# Designing a minibinder against a PAAR domain protein

The target was a PAAR domain-containing protein from Burkholderiaceae, and the binder was a 94-residue miniprotein.

Target sequence: MRDAQGRDMVRLGDVTDHGGKVIEATAELKHMGIAVSLDGHGVMCPKCGGVFPLLASGPRTHRGRRVGYHGDKAGCGATVIGT

Starting binder: MSKKKKIRLTVVFQDKDGDPEFVDGDFDANDSEKTIEKKVEEFLKENLSPDDVKAIIVAVTSSDKEKVLFIYKIFKKFLASKGVKFKFFLRKNN

The site on the target consisted mostly of strands, including Gly19 to Lys21, Met44 and Gly49 to Val51, with helical Pro46 and loop residues Leu12, Ile23 and Glu24 alongside. The binder met it with four strands of its own. All structures and outcomes here were computed, and none was measured.

Changes always refer to the binder. Each mutant was compared with the parent sequence, the best design up to that point.

## R8L + F22L + F89Y

In the starting binder, Arg8 touched target Leu12, Phe22 covered target Gly20, Lys21, Met44 and Pro46, and Phe89 lay against target Gly50 and Val51. Predicted affinity fell sharply, and no reliable complex emerged. Disturbing both aromatic contacts may have been responsible, but the changes could not be separated.

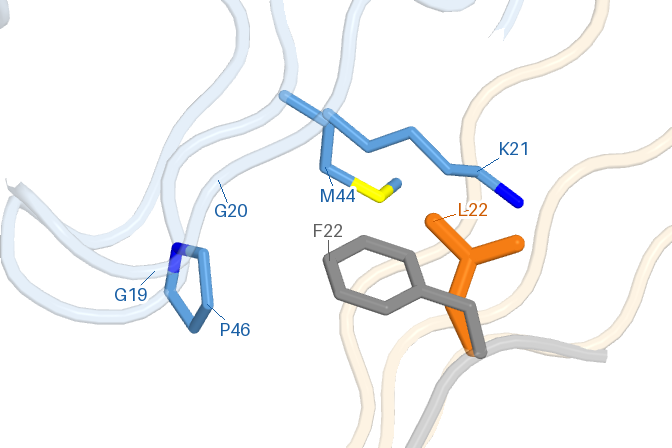
F22L, overlaid on the parent's pose near target Gly20, Lys21, Met44 and Pro46, with the old side chain gray, the new one orange and target residues blue. Each close-up shows one of several predicted models, with close polar atoms joined by dashes; the description keeps to bonds found in a majority of the models.

## V12I + D24A + F89L

Binder Val12 contacted target Met44 and Pro46, Asp24 formed a salt bridge with target Lys21, and Phe89 covered target Gly50 and Val51. This mutant was far less likely to bind, by the model, which could not place it with confidence. Crowding by isoleucine, the missing charge or the missing ring could each have contributed.

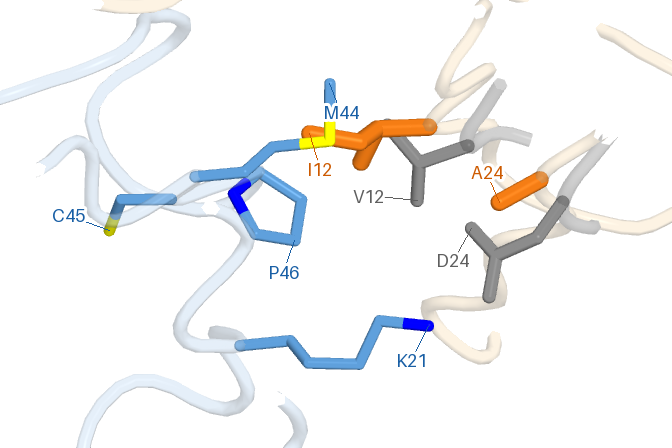
V12I and D24A, overlaid on the parent's pose beside target Lys21, Met44 and Pro46.

## R8Q + T10R + F22S

Binder Arg8 met target Leu12, Thr10 rested against target Ile23 and Met44, and Phe22 spanned the neighboring patch. The mutant underperformed badly in silico, with no dependable binding geometry. A long charged arginine and a small polar serine probably suited this largely nonpolar surface poorly.

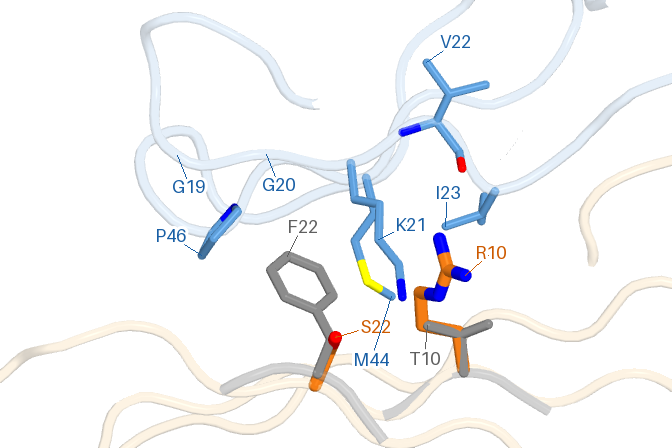
F22S and T10R, overlaid on the parent's pose near target Gly20, Lys21, Ile23, Met44 and Pro46.

## I57M + R91L

On the binder's third strand, Ile57 touched target Met44, Pro46 and Gly49. On the fourth, Arg91 contacted target Val51, formed a salt bridge with Glu24 and hydrogen-bonded to the Gly40 backbone. Predicted affinity rose, and this mutant became the parent sequence.

Met57 additionally reached target Gly50, while Leu91 nestled against target Ile23, Glu24 and Val51. Binder Asn94 gained a backbone hydrogen bond to target His41. Broader nonpolar contact seemed to outweigh arginine's lost polar bonds, though neither change was tested alone.

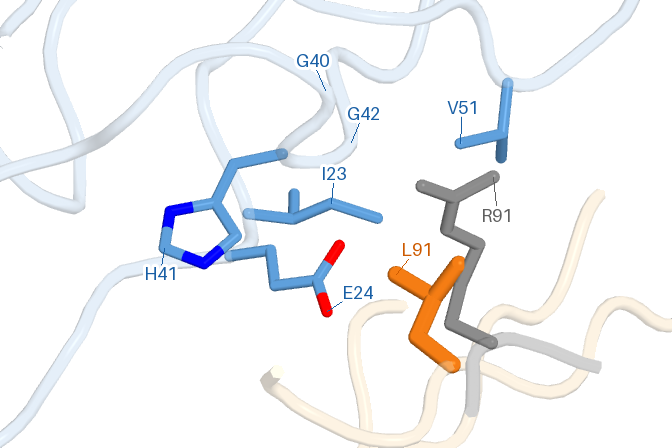
R91L beside target Ile23, Glu24, Gly40 and Val51.

## K87Q + F89V

Binder Lys87 hydrogen-bonded to the backbone of target Gly49, and Phe89 lay over target Gly50 and Val51. The mutant was a poorer predicted binder. Gln87 only grazed Gly49, Val89 reached only Val51, and the bond from binder Asn94 to target His41 disappeared, although binder Phe22 picked up target Gly19. The shorter side chains probably left this glycine-rich stretch less well covered.

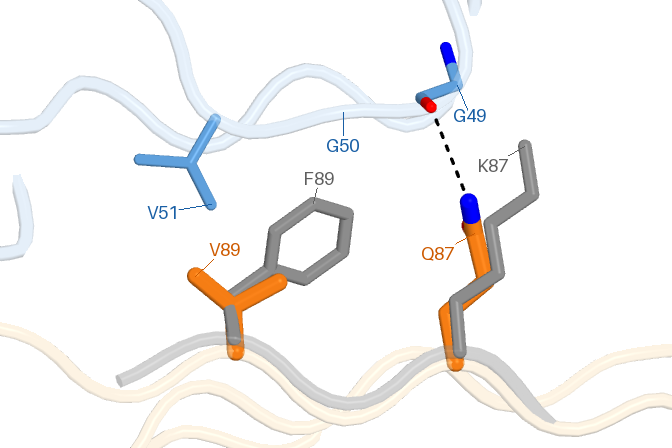
F89V and K87Q near target Gly49, Gly50 and Val51.

## A59V + L91F

Binder Ala59 touched target Met44 from the third strand, and Leu91 sat against target Ile23, Glu24 and Val51. These changes were expected to reduce affinity greatly, and no trustworthy pose was found. Both added bulk, so crowding was a plausible cause.

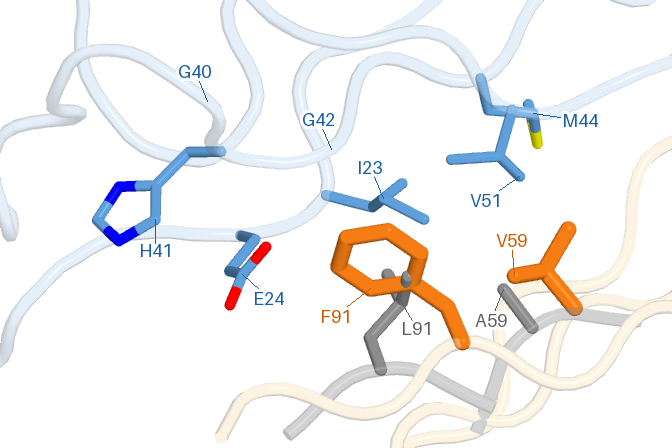
L91F and A59V near target Ile23, Glu24, Met44 and Val51.

## F89V + L91Y

Binder Phe89 and Leu91 both touched target Val51, the former also meeting Gly50 and the latter Ile23 and Glu24. Predicted affinity dropped steeply. Tyr91 hydrogen-bonded to target Glu24 and the Gly42 backbone but left Ile23, Val89 lost Gly50, and binder Asn94 lost its bond to target His41. The new hydrogen bonds apparently could not make up for the lost contacts.

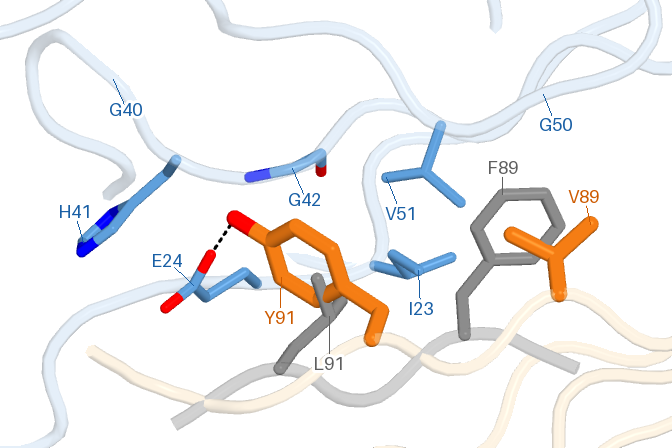
L91Y and F89V near target Ile23, Glu24, Gly42, Gly50 and Val51.

## P50L + I56L + T61V

Binder Pro50, in a loop, and Ile56, on the third strand, had no consistent target contact, while Thr61 brushed target Ile23. The mutant outperformed the parent sequence in silico and replaced it. Leu50 and Leu56 made no lasting contact either, and Val61 still only skimmed Ile23, so the contacts did not explain the gain.

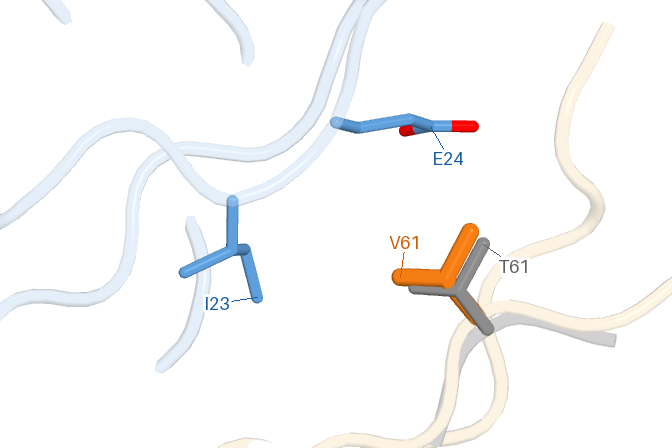
T61V near target Ile23 and Glu24.

## P20F + A59P + L91R

Binder Pro20, on the second strand, touched target Pro46, while Ala59 met target Met44 and Leu91 met target Ile23, Glu24 and Val51. The mutant was a much poorer predicted binder and had no reliable pose. Arginine had been accommodated at position 91 in the starting design, so suspicion fell more on the bulky Phe20 or on Pro59, since proline interrupts a strand's hydrogen bonding.

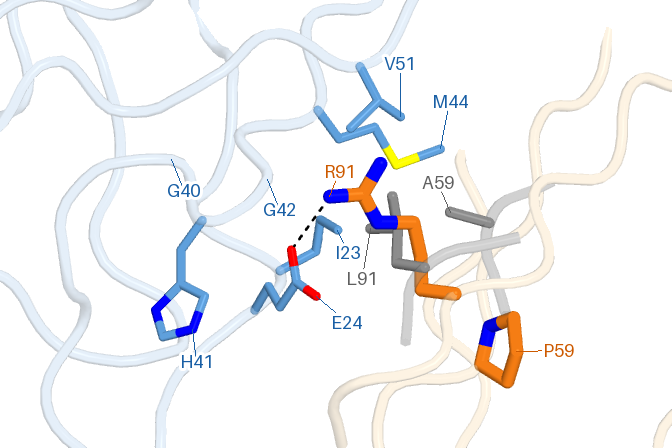
L91R and A59P, shown with target Ile23, Glu24, Met44 and Val51.

## K3A + R8K

Binder Lys3, in a loop, lay near the like charge of target Lys30. Arg8 touched target Leu12 and, in this parent, hydrogen-bonded to the target Ile23 backbone. Predicted affinity was essentially unchanged, and the parent sequence was kept. Ala3 made no regular contact, and Lys8 only brushed Leu12. Either these interactions mattered little, or relief of the repulsion offset their loss.

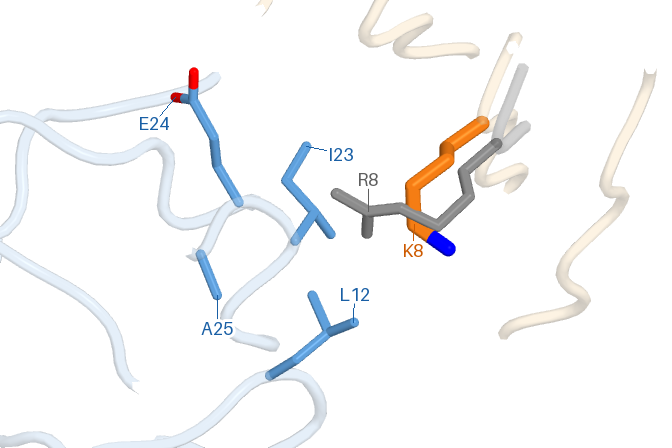
R8K near target Leu12 and Ile23.

## K87Q + N93H + N94W

Binder Lys87 bonded to target Gly49. In the binder's tail, Asn93 grazed target Glu24 and Ala25, and Asn94 made backbone hydrogen bonds to target His41 and Arg65. By the model, this mutant was less likely to bind. Gln87 kept the Gly49 bond this time, and His93 touched target Ala27, but Trp94 only skimmed target Thr26, His41 and Arg65. The tail's lost bonds were one possible cause, as was K87Q, which had appeared in an earlier setback.

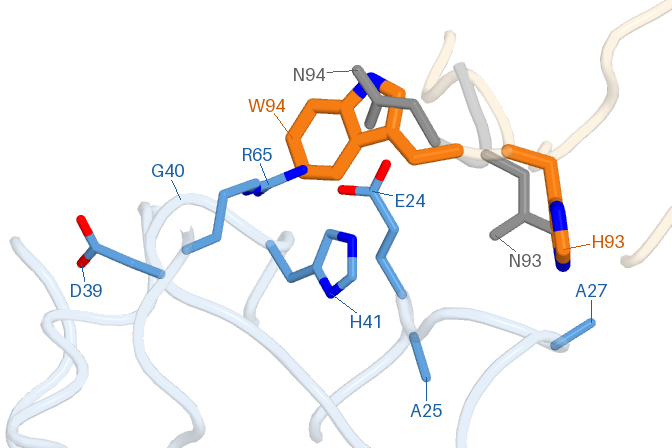
N94W and N93H near target Glu24, Ala27, His41 and Arg65.

## M1H + N94Q

Binder Met1 had no stable target contact, whereas Asn94 bonded to target His41 and Arg65. The mutant performed about as well as the parent sequence in silico and was not adopted. His1 made no lasting contact, and Gln94 merely brushed Arg65. The terminal hydrogen bonds therefore seemed dispensable, which made them a weaker explanation for the preceding result.

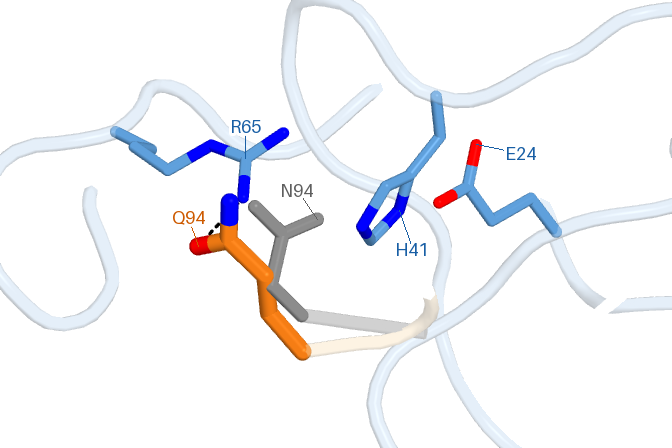
N94Q near target His41 and Arg65.

## F22D + N94Q

Binder Phe22 now covered target Gly19, Gly20, Lys21, Met44 and Pro46, and Asn94 bonded to target His41 and Arg65. A large fall in predicted affinity followed. Asp22 touched only Lys21, forming a salt bridge, while Gln94 kept the His41 bond.

Because N94Q had just been tolerated in the same parent, F22D was the likely cause. Glycines expose backbone that a flat ring can cover closely, and a charge pair was apparently a poor substitute.

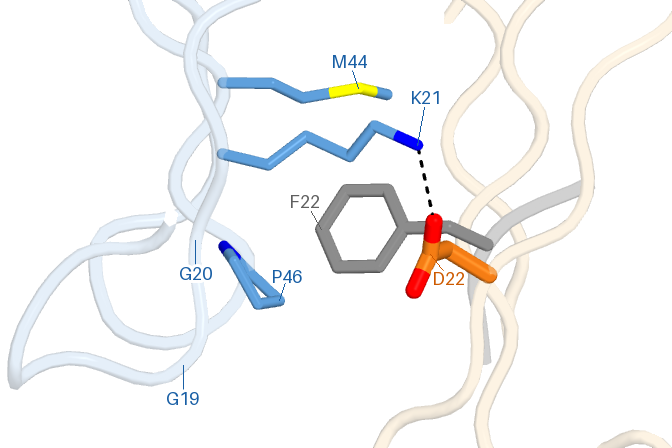
F22D beside target Gly19, Gly20, Lys21, Met44 and Pro46.

## M1L + F89M + L91V

Binder Met1 made no regular contact, Phe89 covered target Gly50 and Val51, and Leu91 met target Ile23, Glu24 and Val51. Predicted affinity held roughly level, so the parent sequence stayed.

Leu1 remained unengaged, and Met89 preserved the ring's contacts, suggesting that a long nonpolar side chain could serve there. Val91 kept only Val51, but binder Val61 closed onto target Ile23, perhaps compensating. Binder Arg8, Phe22 and Met57 lost their links to target Ile23, Met44 and Gly50, respectively.

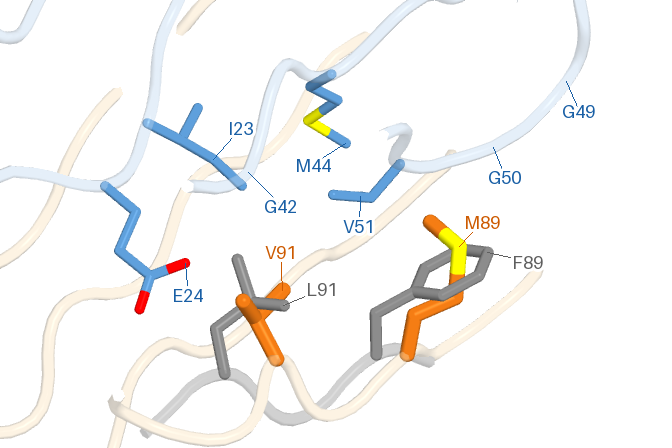
L91V and F89M near target Ile23, Glu24, Gly50 and Val51.

## T10Q + F22D + F89V

Binder Thr10 touched target Ile23 and Met44, Phe22 spanned the target patch from Gly19 to Pro46, and Phe89 covered target Gly50 and Val51. The combination was expected to reduce affinity severely, and the model settled on no credible complex. Removing both rings probably cost too much nonpolar contact, leaving the effect of Gln10 unknown.

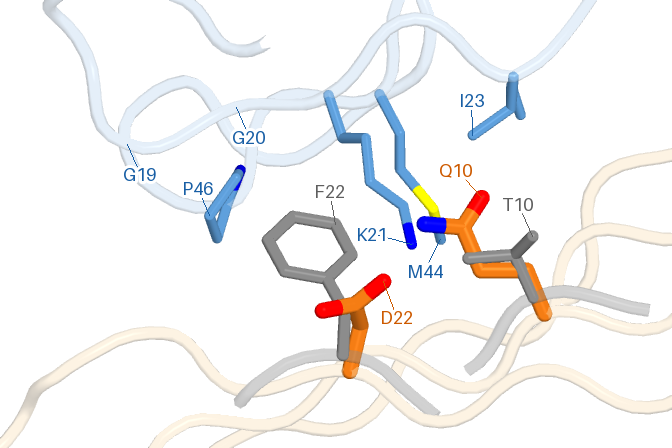
F22D and T10Q, overlaid on the parent's pose near target Gly20, Lys21, Ile23, Met44 and Pro46.

## R8E + F22L

Binder Arg8 contacted target Leu12 and the Ile23 backbone, and Phe22 covered target Gly19, Gly20, Lys21, Met44 and Pro46. This mutant underperformed by a wide margin in silico. Glu8 lost steady contact, and Leu22 retained only Lys21 and Pro46. Leucine seemed to lack the ring's breadth, although the charge reversal may also have contributed.

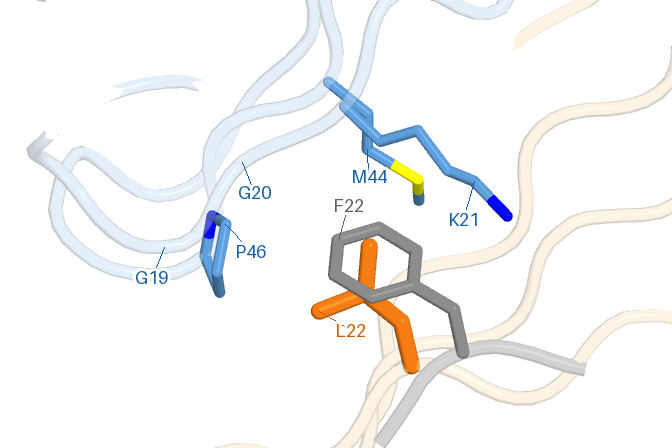
F22L beside target Gly19, Gly20, Lys21, Met44 and Pro46.

## K3E + D28S + E41I

Binder Lys3 sat near target Lys30, while Asp28, on the second strand, and Glu41, in the first helix, had no consistent target contact. The mutant was a better predicted binder and became the parent sequence. Glu3 touched target Ala27, and Ser28 and Ile41 remained outside the interface. The new contact and the removal of a like charge may have helped, but the earlier mutant containing K3A had gained nothing, and the other changes could have acted indirectly.

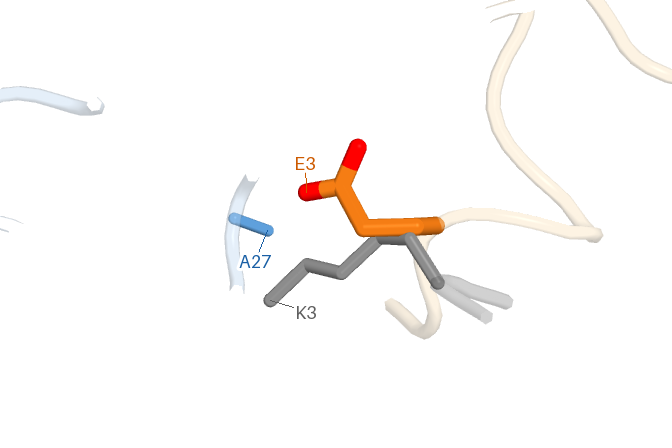
K3E beside target Ala27.

## V12A + P20A

Binder Val12 contacted target Met44 and Pro46, and Pro20 also touched Pro46. Predicted affinity rose, and both changes were kept. Ala12 retained only Met44, and Ala20 still met Pro46. No new contact explained the gain, though smaller side chains may have let the surfaces fit more comfortably. That would agree with the poor outcomes of the mutants containing V12I or P20F.

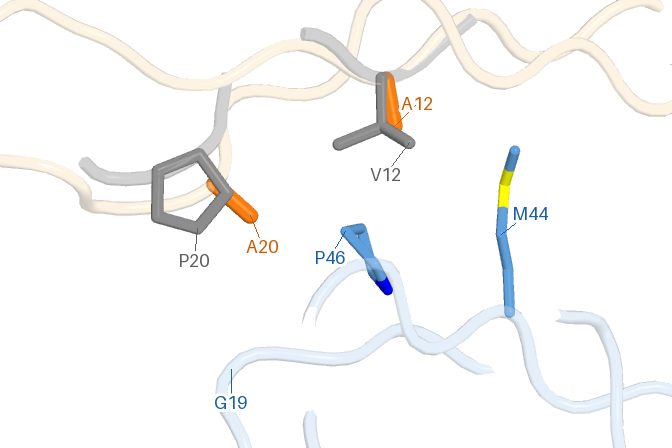
V12A and P20A near target Gly19, Met44 and Pro46.

## The final design and what the target wants

The best design carried K3E + V12A + P20A + D28S + E41I + P50L + I56L + I57M + T61V + R91L. It was a far better predicted binder than the starting design, and its interface was modelled with confidence.

Final binder: MSEKKKIRLTVAFQDKDGDAEFVDGDFSANDSEKTIEKKVIEFLKENLSLDDVKALMVAVVSSDKEKVLFIYKIFKKFLASKGVKFKFFLLKNN

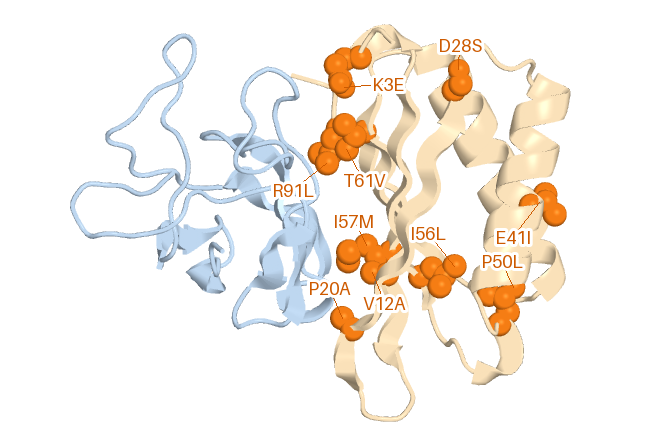
The whole final complex, with the target pale blue, the binder pale orange and side chains that differ from the start as orange spheres.

The predictions favored close, mostly nonpolar coverage of the target's Met44, Pro46, Val51 and nearby glycines. Binder position 22 had the clearest preference, for phenylalanine. Position 89 accepted phenylalanine or methionine, and position 91 suited leucine or valine. Methionine at 57 and alanines at 12, 20 and 59 completed the favored surface, though these residues were never tested singly.

Around this center, the best design kept binder Thr10 against target Ile23 and Met44, Asp24 paired with target Lys21, and Lys87 bonded to the target Gly49 backbone. The binder's terminal residues and Arg8 tolerated some substitution.

The predictions argued against replacing Phe22 with leucine or a polar residue. With less certainty, they disfavored valine or leucine at 89, aromatic rings at 91 and added bulk at 12, 20 or 59. New hydrogen bonds and salt bridges did not rescue the mutants that gave up central nonpolar contact.